The starting design is a 91-residue minibinder that lays helices 1 and 3 against a NUDIX hydrolase from Bacteroidota. All structures and outcomes here are model predictions, and experiments might show otherwise.

Target sequence: MSEINAFTIRVYGLLISEGSLLLSQENIYGSIYTKLPGGGLEFGEGTIECLQREFVEEANLAIRVDNHFYTTEEFVASAFNAKMQVMSIYYTVSCADLSPLSHLPQSDFKKHGDQKLFWKKLSELSTKDVDLSIDKIVIEKLLQGLKTIQS

Starting design: MRLSRRTERRLLAYGKRSFTRMTRNASRRYGTPAQRRQLRRLFRRVLRASDPLMRRLIFAYRLFKYAAMFGDPRRAFRDLVRAIARILRQQ

Predicted structure:
């Protein structure tokens, strides 16, 4: 194990519309990962600005960041760089105008960095729908919250 | 129904500002003085970039972030500046 010597701060959004959650697929050096939309915090921005920027870049959406949902509570090494420790922050978000999603270019995922967004029905959602460990925790918490409301 | 022209302009303008800010900040950490001078000239051309061209610039920035994370951020930044120049020449 390489010595951890840096942090990466990641910010992600839970966007729910009409009973579905927005997910993202991305080609990262030849492997396809399904994850929540978001990305790395840049120097000179806060977490809310970061998430708004990421949703414009990935989804072509102008979102409102509503509430904090989850921040990582245990040590997590980056799946992509063994020298980095990850801190991930999740917010619930909303969007008044989802029509920009229909104008995003299509992707066949052949190139590193290619990305696609899609809706997953909450009734069909499980932790198997995302690939990264922190996202699985978040999905579990989301589903548990939904069961409490419906019970 | 098509995305409104006003919304398209707002999202494009936001992307230009966001890209410029992020790239300028990266140049302070990883760029040479010559690269920073080149970028100031290139940023003026970003103001006129079309939406497809801006998508290519934003994608190049994402590749820079992965390359910097996995390797040498100074070399990754040099490659980013070259990519920006190449993309803008096709404008």
């Amino acid at each position: 194990m390489s010595e951890i010597n840096a942090f990466t701060i990641r910010v992600y959004g839970l966007l729910i519309s009409e009973g579905s959650l927005l997910l993202s697929q991305e080609n990262i050096y030849g492997s396809i990962y399904t994850k929540l939309p978001g990305g790395g915090l840049e120097f000179g921005e806060g977490t809310i600005e970061c998430l708004q920027r990421e949703f414009v870049e990935e989804a072509n959406l102008a979102i409102r960041v509503d509430n904090h949902f989850y921040t990582t509570e245990e040590f997590v090494a980056s799946a992509f760089n063994a020298k980095m420790q990850v801190m991930s922050i999740y917010y619930t978000v909303s969007c008044a105008d989802l029509s920009p999603l229909s104008h995003l270019p299509q992707s066949d995922f052949k190139k590193h960095g290619d990305q696609k967004l899609f809706w997953k029905k909450l009734s069909e959602l499980s932790t198997k729908d995302v690939d990264l460990s922190i996202d699985k925790i978040v999905i579990e918490k989301l589903l548990q919250g939904l069961k409490t409301i419906q019970s | 129904m098509r995305l409104s022209r006003r919304t398209e302009r707002r999202l494009l303008a936001y992307g230009k500002r966001s890209f410029t800010r992020m790239t300028r900040n990266a140049s302070r950490r990883y760029g040479t003085p010559a690269q920073r001078r080149q970028l100031r000239r290139l940023f003026r051309r970003v103001l006129r970039a079309s939406d497809p061209l801006m998508r290519r610039l934003i994608f190049a920035y994402r590749l820079f972030k992965y390359a910097a994370m996995f390797g040498d951020p100074r070399r990754a930044f040099r490659d980013l500046v070259r990519a920006i120049a190449r993309i803008l020449r096709q404008q």

Helix 1 of the binder runs along the target helix bearing Glu49, Arg53 and Val56, and reaches the loop around Phe43. Helix 3 passes the target's Glu57 and Glu42 and extends toward Tyr29, Phe80 and His112.

The first variant combines L11R and M22Q, and its predicted effect on binding is unfavorable. In helix 1, the binder's Leu11 rests against target Val56 and Asn60, and Met22 against Glu42 and Arg53. Both mutations make a nonpolar side chain polar, which may cost packing, but the variant has no reliable pose in which to check this.

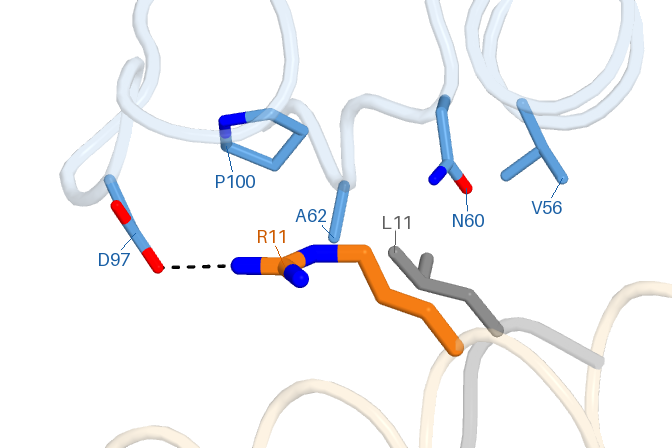
L11R beside target Val56 and Asn60, with the old side chain gray, the new one orange and target residues blue. The close-ups each come from a single predicted structure, whose polar contacts are dashed; the description keeps to bonds found in a majority of the models.

With R21N and Y66H, predicted engagement of the target wanes sharply. The binder's Arg21, in helix 1, forms salt bridges with target Glu45 and Glu49. Its Tyr66, in helix 3, hydrogen-bonds to Glu26 and lies against Ile28, Tyr29 and His112. Asparagine lacks the charge and histidine offers a smaller ring, so either could explain why the model no longer places the binder with confidence.

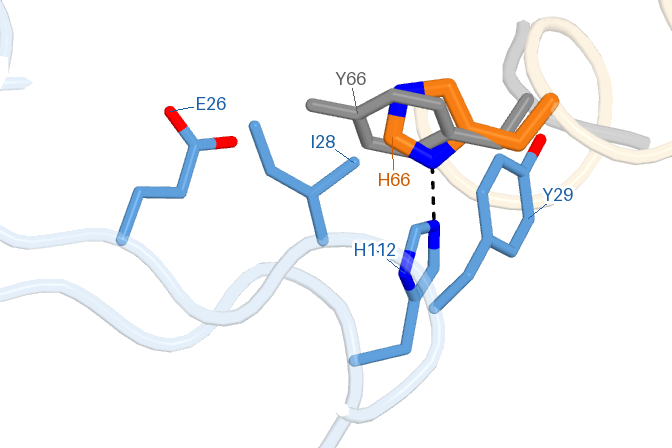
Y66H among target Glu26, Ile28, Tyr29 and His112.

One would expect the variant with M22E and F70D to bind much more weakly than the best design so far. No dependable complex emerges. Glutamate at binder position 22 would approach the like-charged target Glu42, while aspartate would replace the ring that Phe70, in helix 3, sets against target Tyr29 and Phe80. Both are plausible penalties.

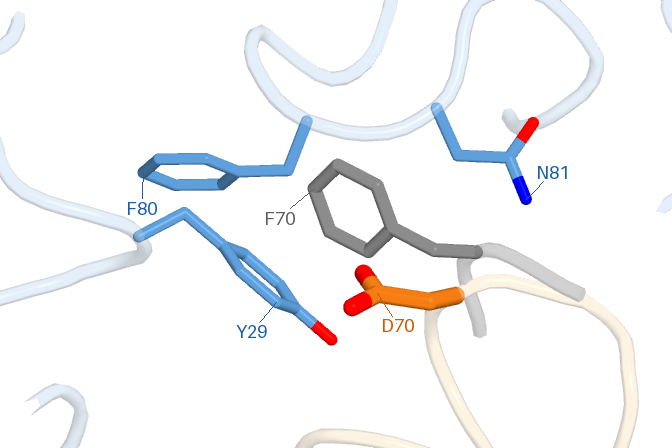
F70D, laid onto the earlier design's pose, near target Tyr29, Phe80 and Asn81.

Evaluated together, D51E and Y66R are predicted to be strongly unfavorable. The binder's Asp51, in helix 3, has no lasting contact with the target, so suspicion falls on the loss of the well-packed Tyr66 ring. That remains an inference, since the mutations come together and the resulting pose is uncertain.

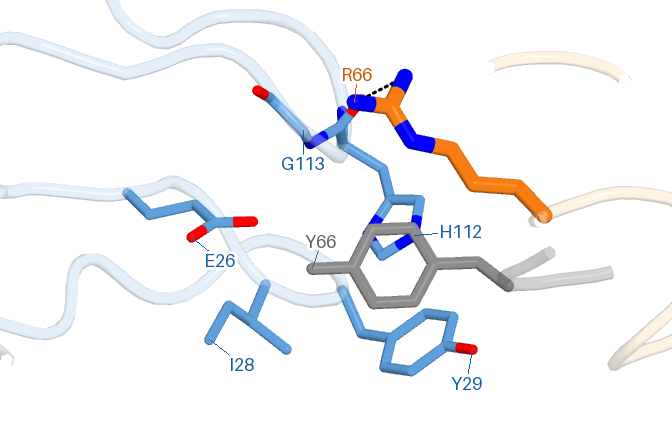
Y66R with target Glu26, Ile28, Tyr29 and His112.

With M22D and R55M, affinity will probably fall steeply. Binder position 22 again brings an acid toward target Glu42. Helix 3 also loses the positive charge of Arg55, which only grazes target Asn60, His103 and Pro105. The model settles on no arrangement that could separate these effects.

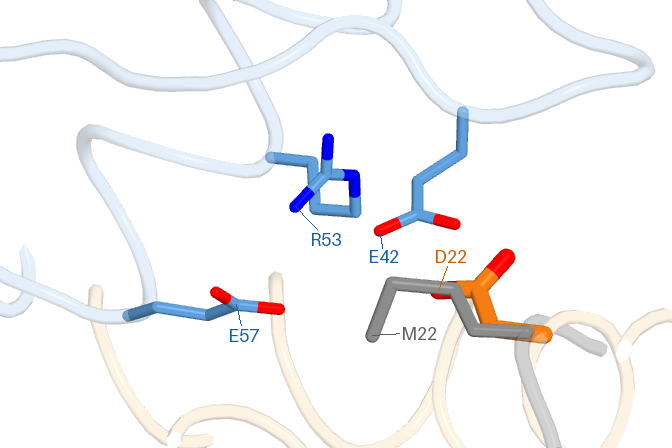
M22D, laid onto the earlier design's pose, near target Glu42, Arg53 and Glu57.

For I58E alone, the computed effect on binding is unfavorable. The binder's Ile58, in helix 3, packs against target Glu57. The variant's placement is unresolved, but a glutamate here would exchange nonpolar contact for likely repulsion between carboxylates.

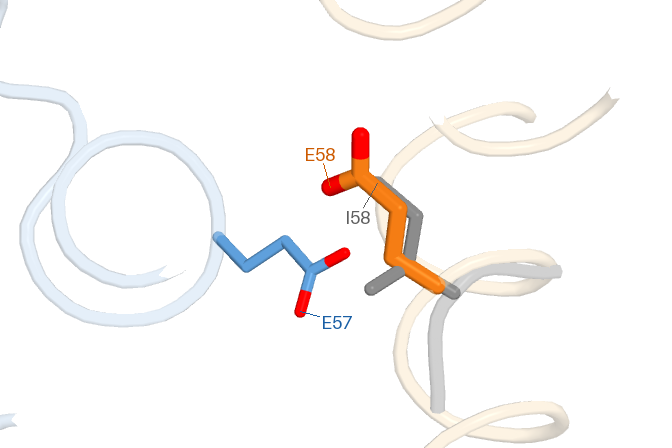
I58E next to target Glu57.

Modelled engagement by the L63E variant drops markedly. Leu63, in the binder's helix 3, leans on target His112, and without it no convincing pose is found. A carboxylate is presumably a poor substitute for leucine's nonpolar surface against that ring.

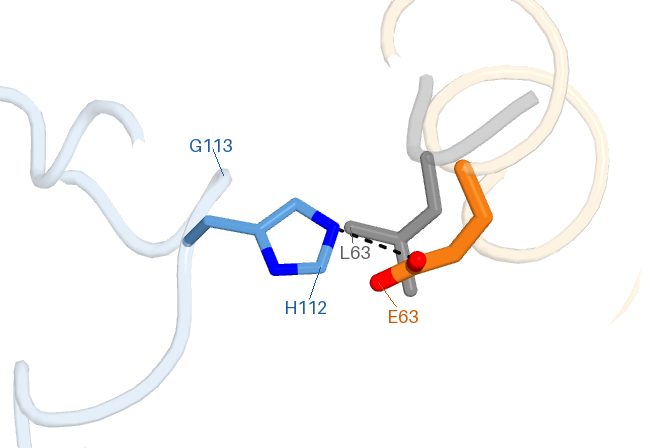
L63E beside target His112 and Gly113.

The variant carrying L3G and L63F is expected to bind far more weakly than the best design so far. Glycine removes the side chain with which the binder's N-terminal loop touches target Pro100. Phenylalanine keeps position 63 nonpolar but may be too bulky beside target His112. With no trustworthy pose, the loss cannot be assigned to either.

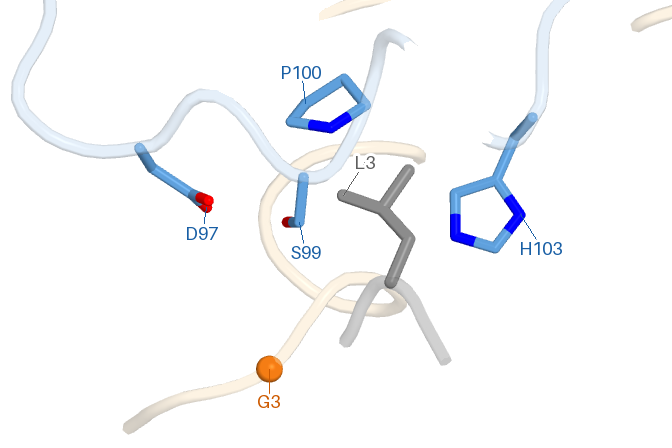
L3G, laid onto the earlier design's pose, near target Asp97, Ser99, Pro100 and His103.

When I58V is evaluated, the predicted effect is about neutral, and the mutation is not retained. Valine packs against target Glu57 as isoleucine does. Binder position 58 thus appears to tolerate a smaller branched, nonpolar side chain better than an acid.

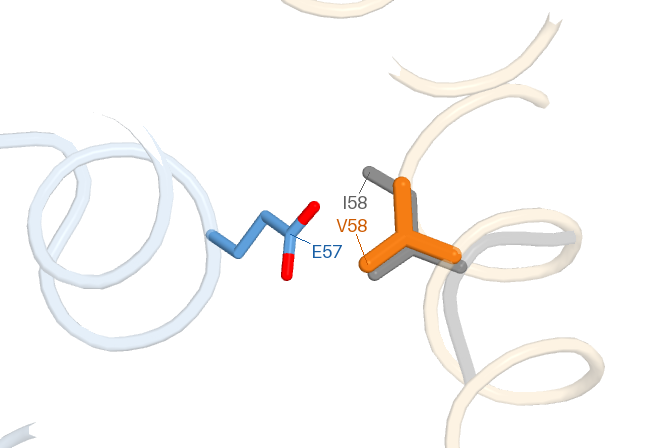
I58V against target Glu57.

With R55Y, affinity will probably decrease. The binder's Arg55 makes only glancing contact with the target, and the variant cannot be placed reliably, so the contacts do not explain the result. Positive charge may be useful near this largely acidic surface.

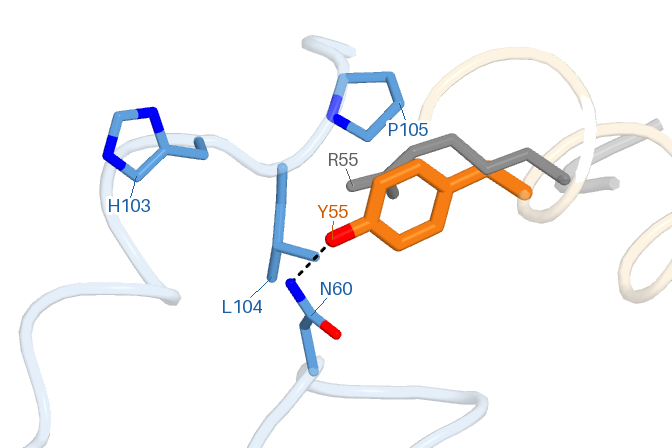
R55Y near target Asn60, His103 and Pro105.

The pair G15L and M22S has a favorable predicted effect on binding. In helix 1, Gly15 has no steady target contact, whereas leucine reaches target Val56 and Glu57. Serine at position 22 gives up methionine's packing on Glu42 and Arg53 and hydrogen-bonds to Glu42 instead. Elsewhere, binder Arg21 gains a hydrogen bond to the target backbone at Gly44, and Arg55 does so at Val56 and Glu57, while Tyr61 loses its packing on Glu42. Added nonpolar contact and a small neutral donor could both help. Both mutations are carried forward in the new best design so far.

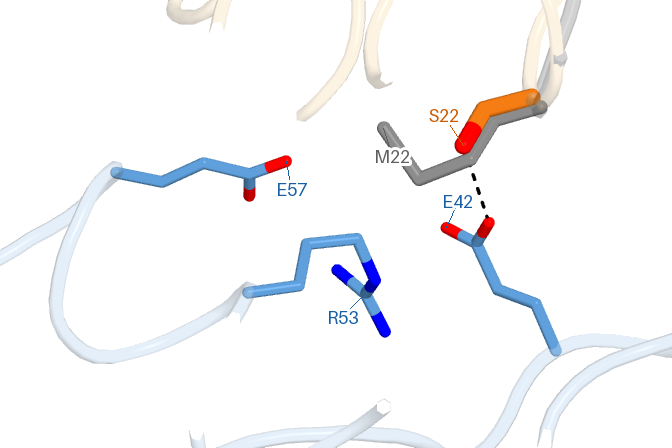
M22S with target Glu42, Arg53 and Glu57.

Adding S18E makes predicted engagement wane severely. The binder's Ser18, in helix 1, sits against target Arg53 and at this stage hydrogen-bonds to Glu57. Although glutamate might pair with Arg53, no credible pose results, which suggests that crowding or repulsion from Glu57 outweighs any such attraction.

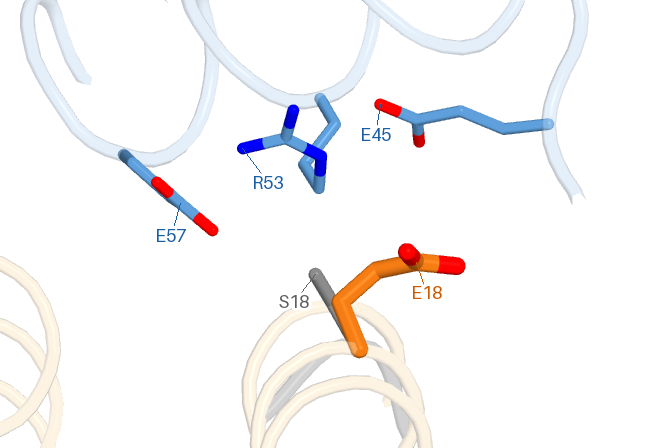
S18E, laid onto the earlier design's pose, near target Glu45, Arg53 and Glu57.

One would expect F59K with Y66R to bind more weakly than the best design so far. In helix 3, Lys59 keeps phenylalanine's contact with target Gly113 and adds a salt bridge to Asp114. Arg66 forms a salt bridge with Glu26 and still touches Ile28 and His112, but no longer Tyr29. Binder Tyr61 regains its packing on Glu42, while Arg55 loses its packing on Asn60, and the hydrogen bonds from Arg62 to Gly113 and from Ala67 to Tyr29 disappear. The new, probably exposed ion pairs seem not to repay the lost aromatic packing and hydrogen bonds.

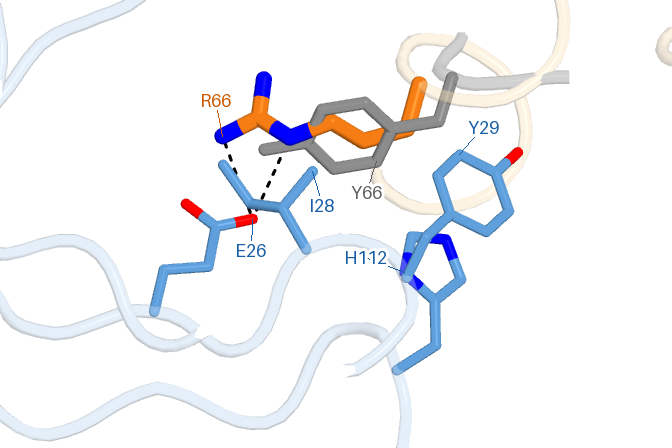
Y66R beside target Glu26, Ile28, Tyr29 and His112.

For L3Y together with L15F, the computed verdict is strongly unfavorable. The binder's Leu3 lies against target Pro100 and His103, and Leu15 against Val56 and Glu57. Either site may be too tight for a rigid aromatic ring, although the model offers no firm pose to show a clash.

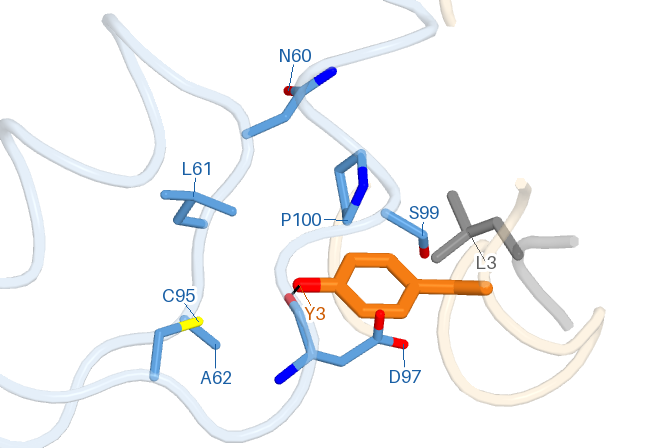
L3Y near target Asn60, Asp97, Ser99 and Pro100.

With Y61K, affinity will probably increase substantially. Tyr61, in the binder's helix 3, by now only brushes target Glu42, whereas lysine forms salt bridges with both Glu42 and Glu57. Binder Lys65 also gains a hydrogen bond to the backbone of target Gly40, though the Arg55 contact with Asn60 and the Ala67 bond to Tyr29 are lost. A flexible cation between the acids apparently gains more than it pays for approaching target Arg53. Y61K joins the best design so far.

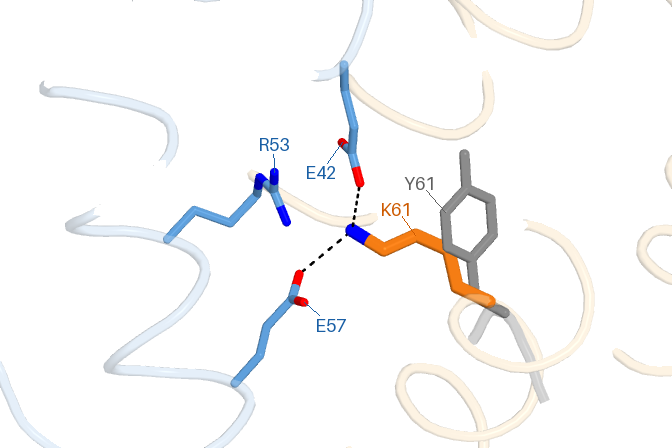
Y61K among target Glu42, Arg53 and Glu57.

The predicted effect of M1G with R62K is roughly neutral, and neither is kept. Glycine at the binder's N-terminus loses the backbone hydrogen bond between Met1 and target His103. In helix 3, Lys62 preserves arginine's hydrogen bonds to Gly113 and Gln115, packs on Gly113 and adds a salt bridge to Glu26. The changes may be individually minor, or they may cancel.

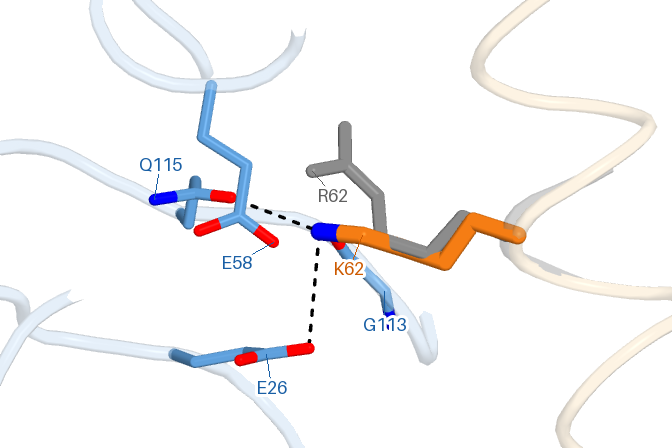
R62K with target Glu26, Gly113 and Gln115.

Under R21M and S22Q, modelled engagement falls greatly. Methionine at binder position 21 makes no lasting target contact, so the salt bridges to Glu45 and Glu49 vanish. Gln22 trades serine's hydrogen bond to Glu42 for one to Glu45 and packs on Glu42 and Arg53. The lost charge is the likelier cause, consistent with the variant containing R21N, though neither isolates it.

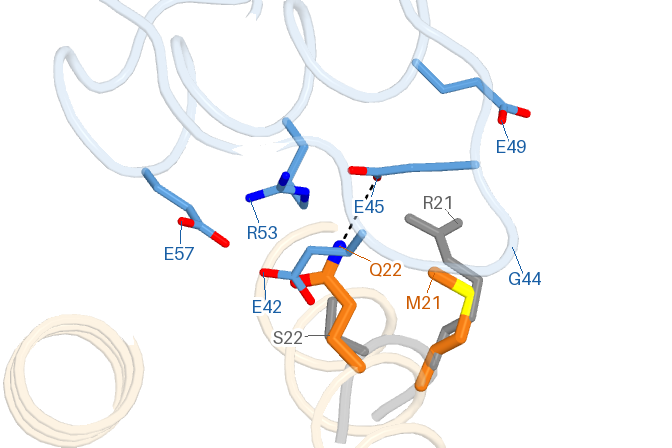
S22Q and R21M with target Glu42, Glu45, Glu49 and Arg53.

The variant with S18T and F70M is expected to bind more tightly than the best design so far. Binder Thr18 rests on target Arg53 as serine does, and Met70 keeps phenylalanine's contacts with Tyr29 and Phe80 while releasing Asn81. Binder Lys65 now packs on target Gly40, and the backbone hydrogen bond from Ala67 to Tyr29 returns. Threonine's extra methyl group or methionine's flexibility may improve the fit, but the contacts do not say which. Both mutations are kept.

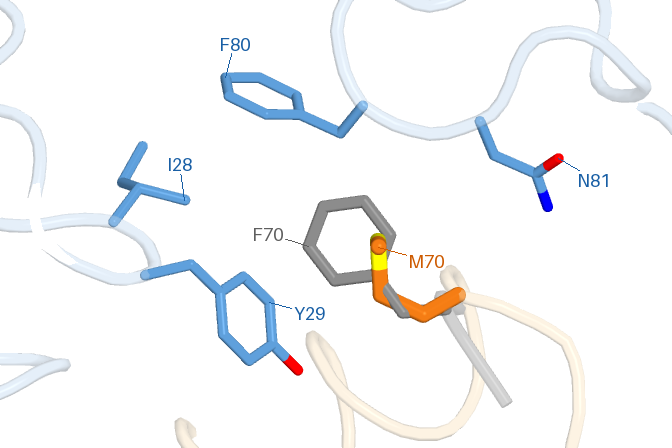
F70M near target Ile28, Tyr29, Phe80 and Asn81.

This variant is the best overall. It carries G15L, S18T, M22S, Y61K and F70M, has a confidently modelled interface, and is predicted to bind far better than the starting design.

Final design: MRLSRRTERRLLAYLKRTFTRSTRNASRRYGTPAQRRQLRRLFRRVLRASDPLMRRLIFAKRLFKYAAMMGDPRRAFRDLVRAIARILRQQ

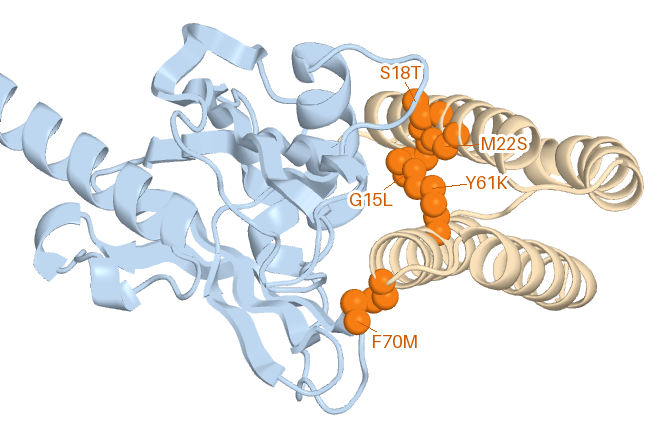
The final complex, with the target pale blue, the binder pale orange and side chains that differ from the start as orange spheres.

For this target, the predictions favor positive charge facing its acidic patch. Binder Lys61, between target Glu42 and Glu57, has the clearest support. Lys65 pairs with Glu42 and Glu54, and Arg21 with Glu45 and Glu49. Nearby, small hydroxyl-bearing side chains suit binder positions 18 and 22, and arginine is preferred to tyrosine at 55.

Around that patch, the predictions favor nonpolar packing of moderate size: leucine at binder positions 11 and 15 over target Val56, isoleucine or valine at 58, leucine at 3 and 63, and methionine at 70 against Tyr29 and Phe80. Tyr66 supplies both a ring and a hydrogen bond to target Glu26, and every variant replacing it fares worse. Many of these preferences rest on paired mutations and are correspondingly tentative. The predictions argue most directly against acids at binder positions 18, 58 and 63, and less directly against acids at 22 and 70, aromatic rings in place of the leucines at 3, 15 and 63, and giving up aromatic packing for new salt bridges.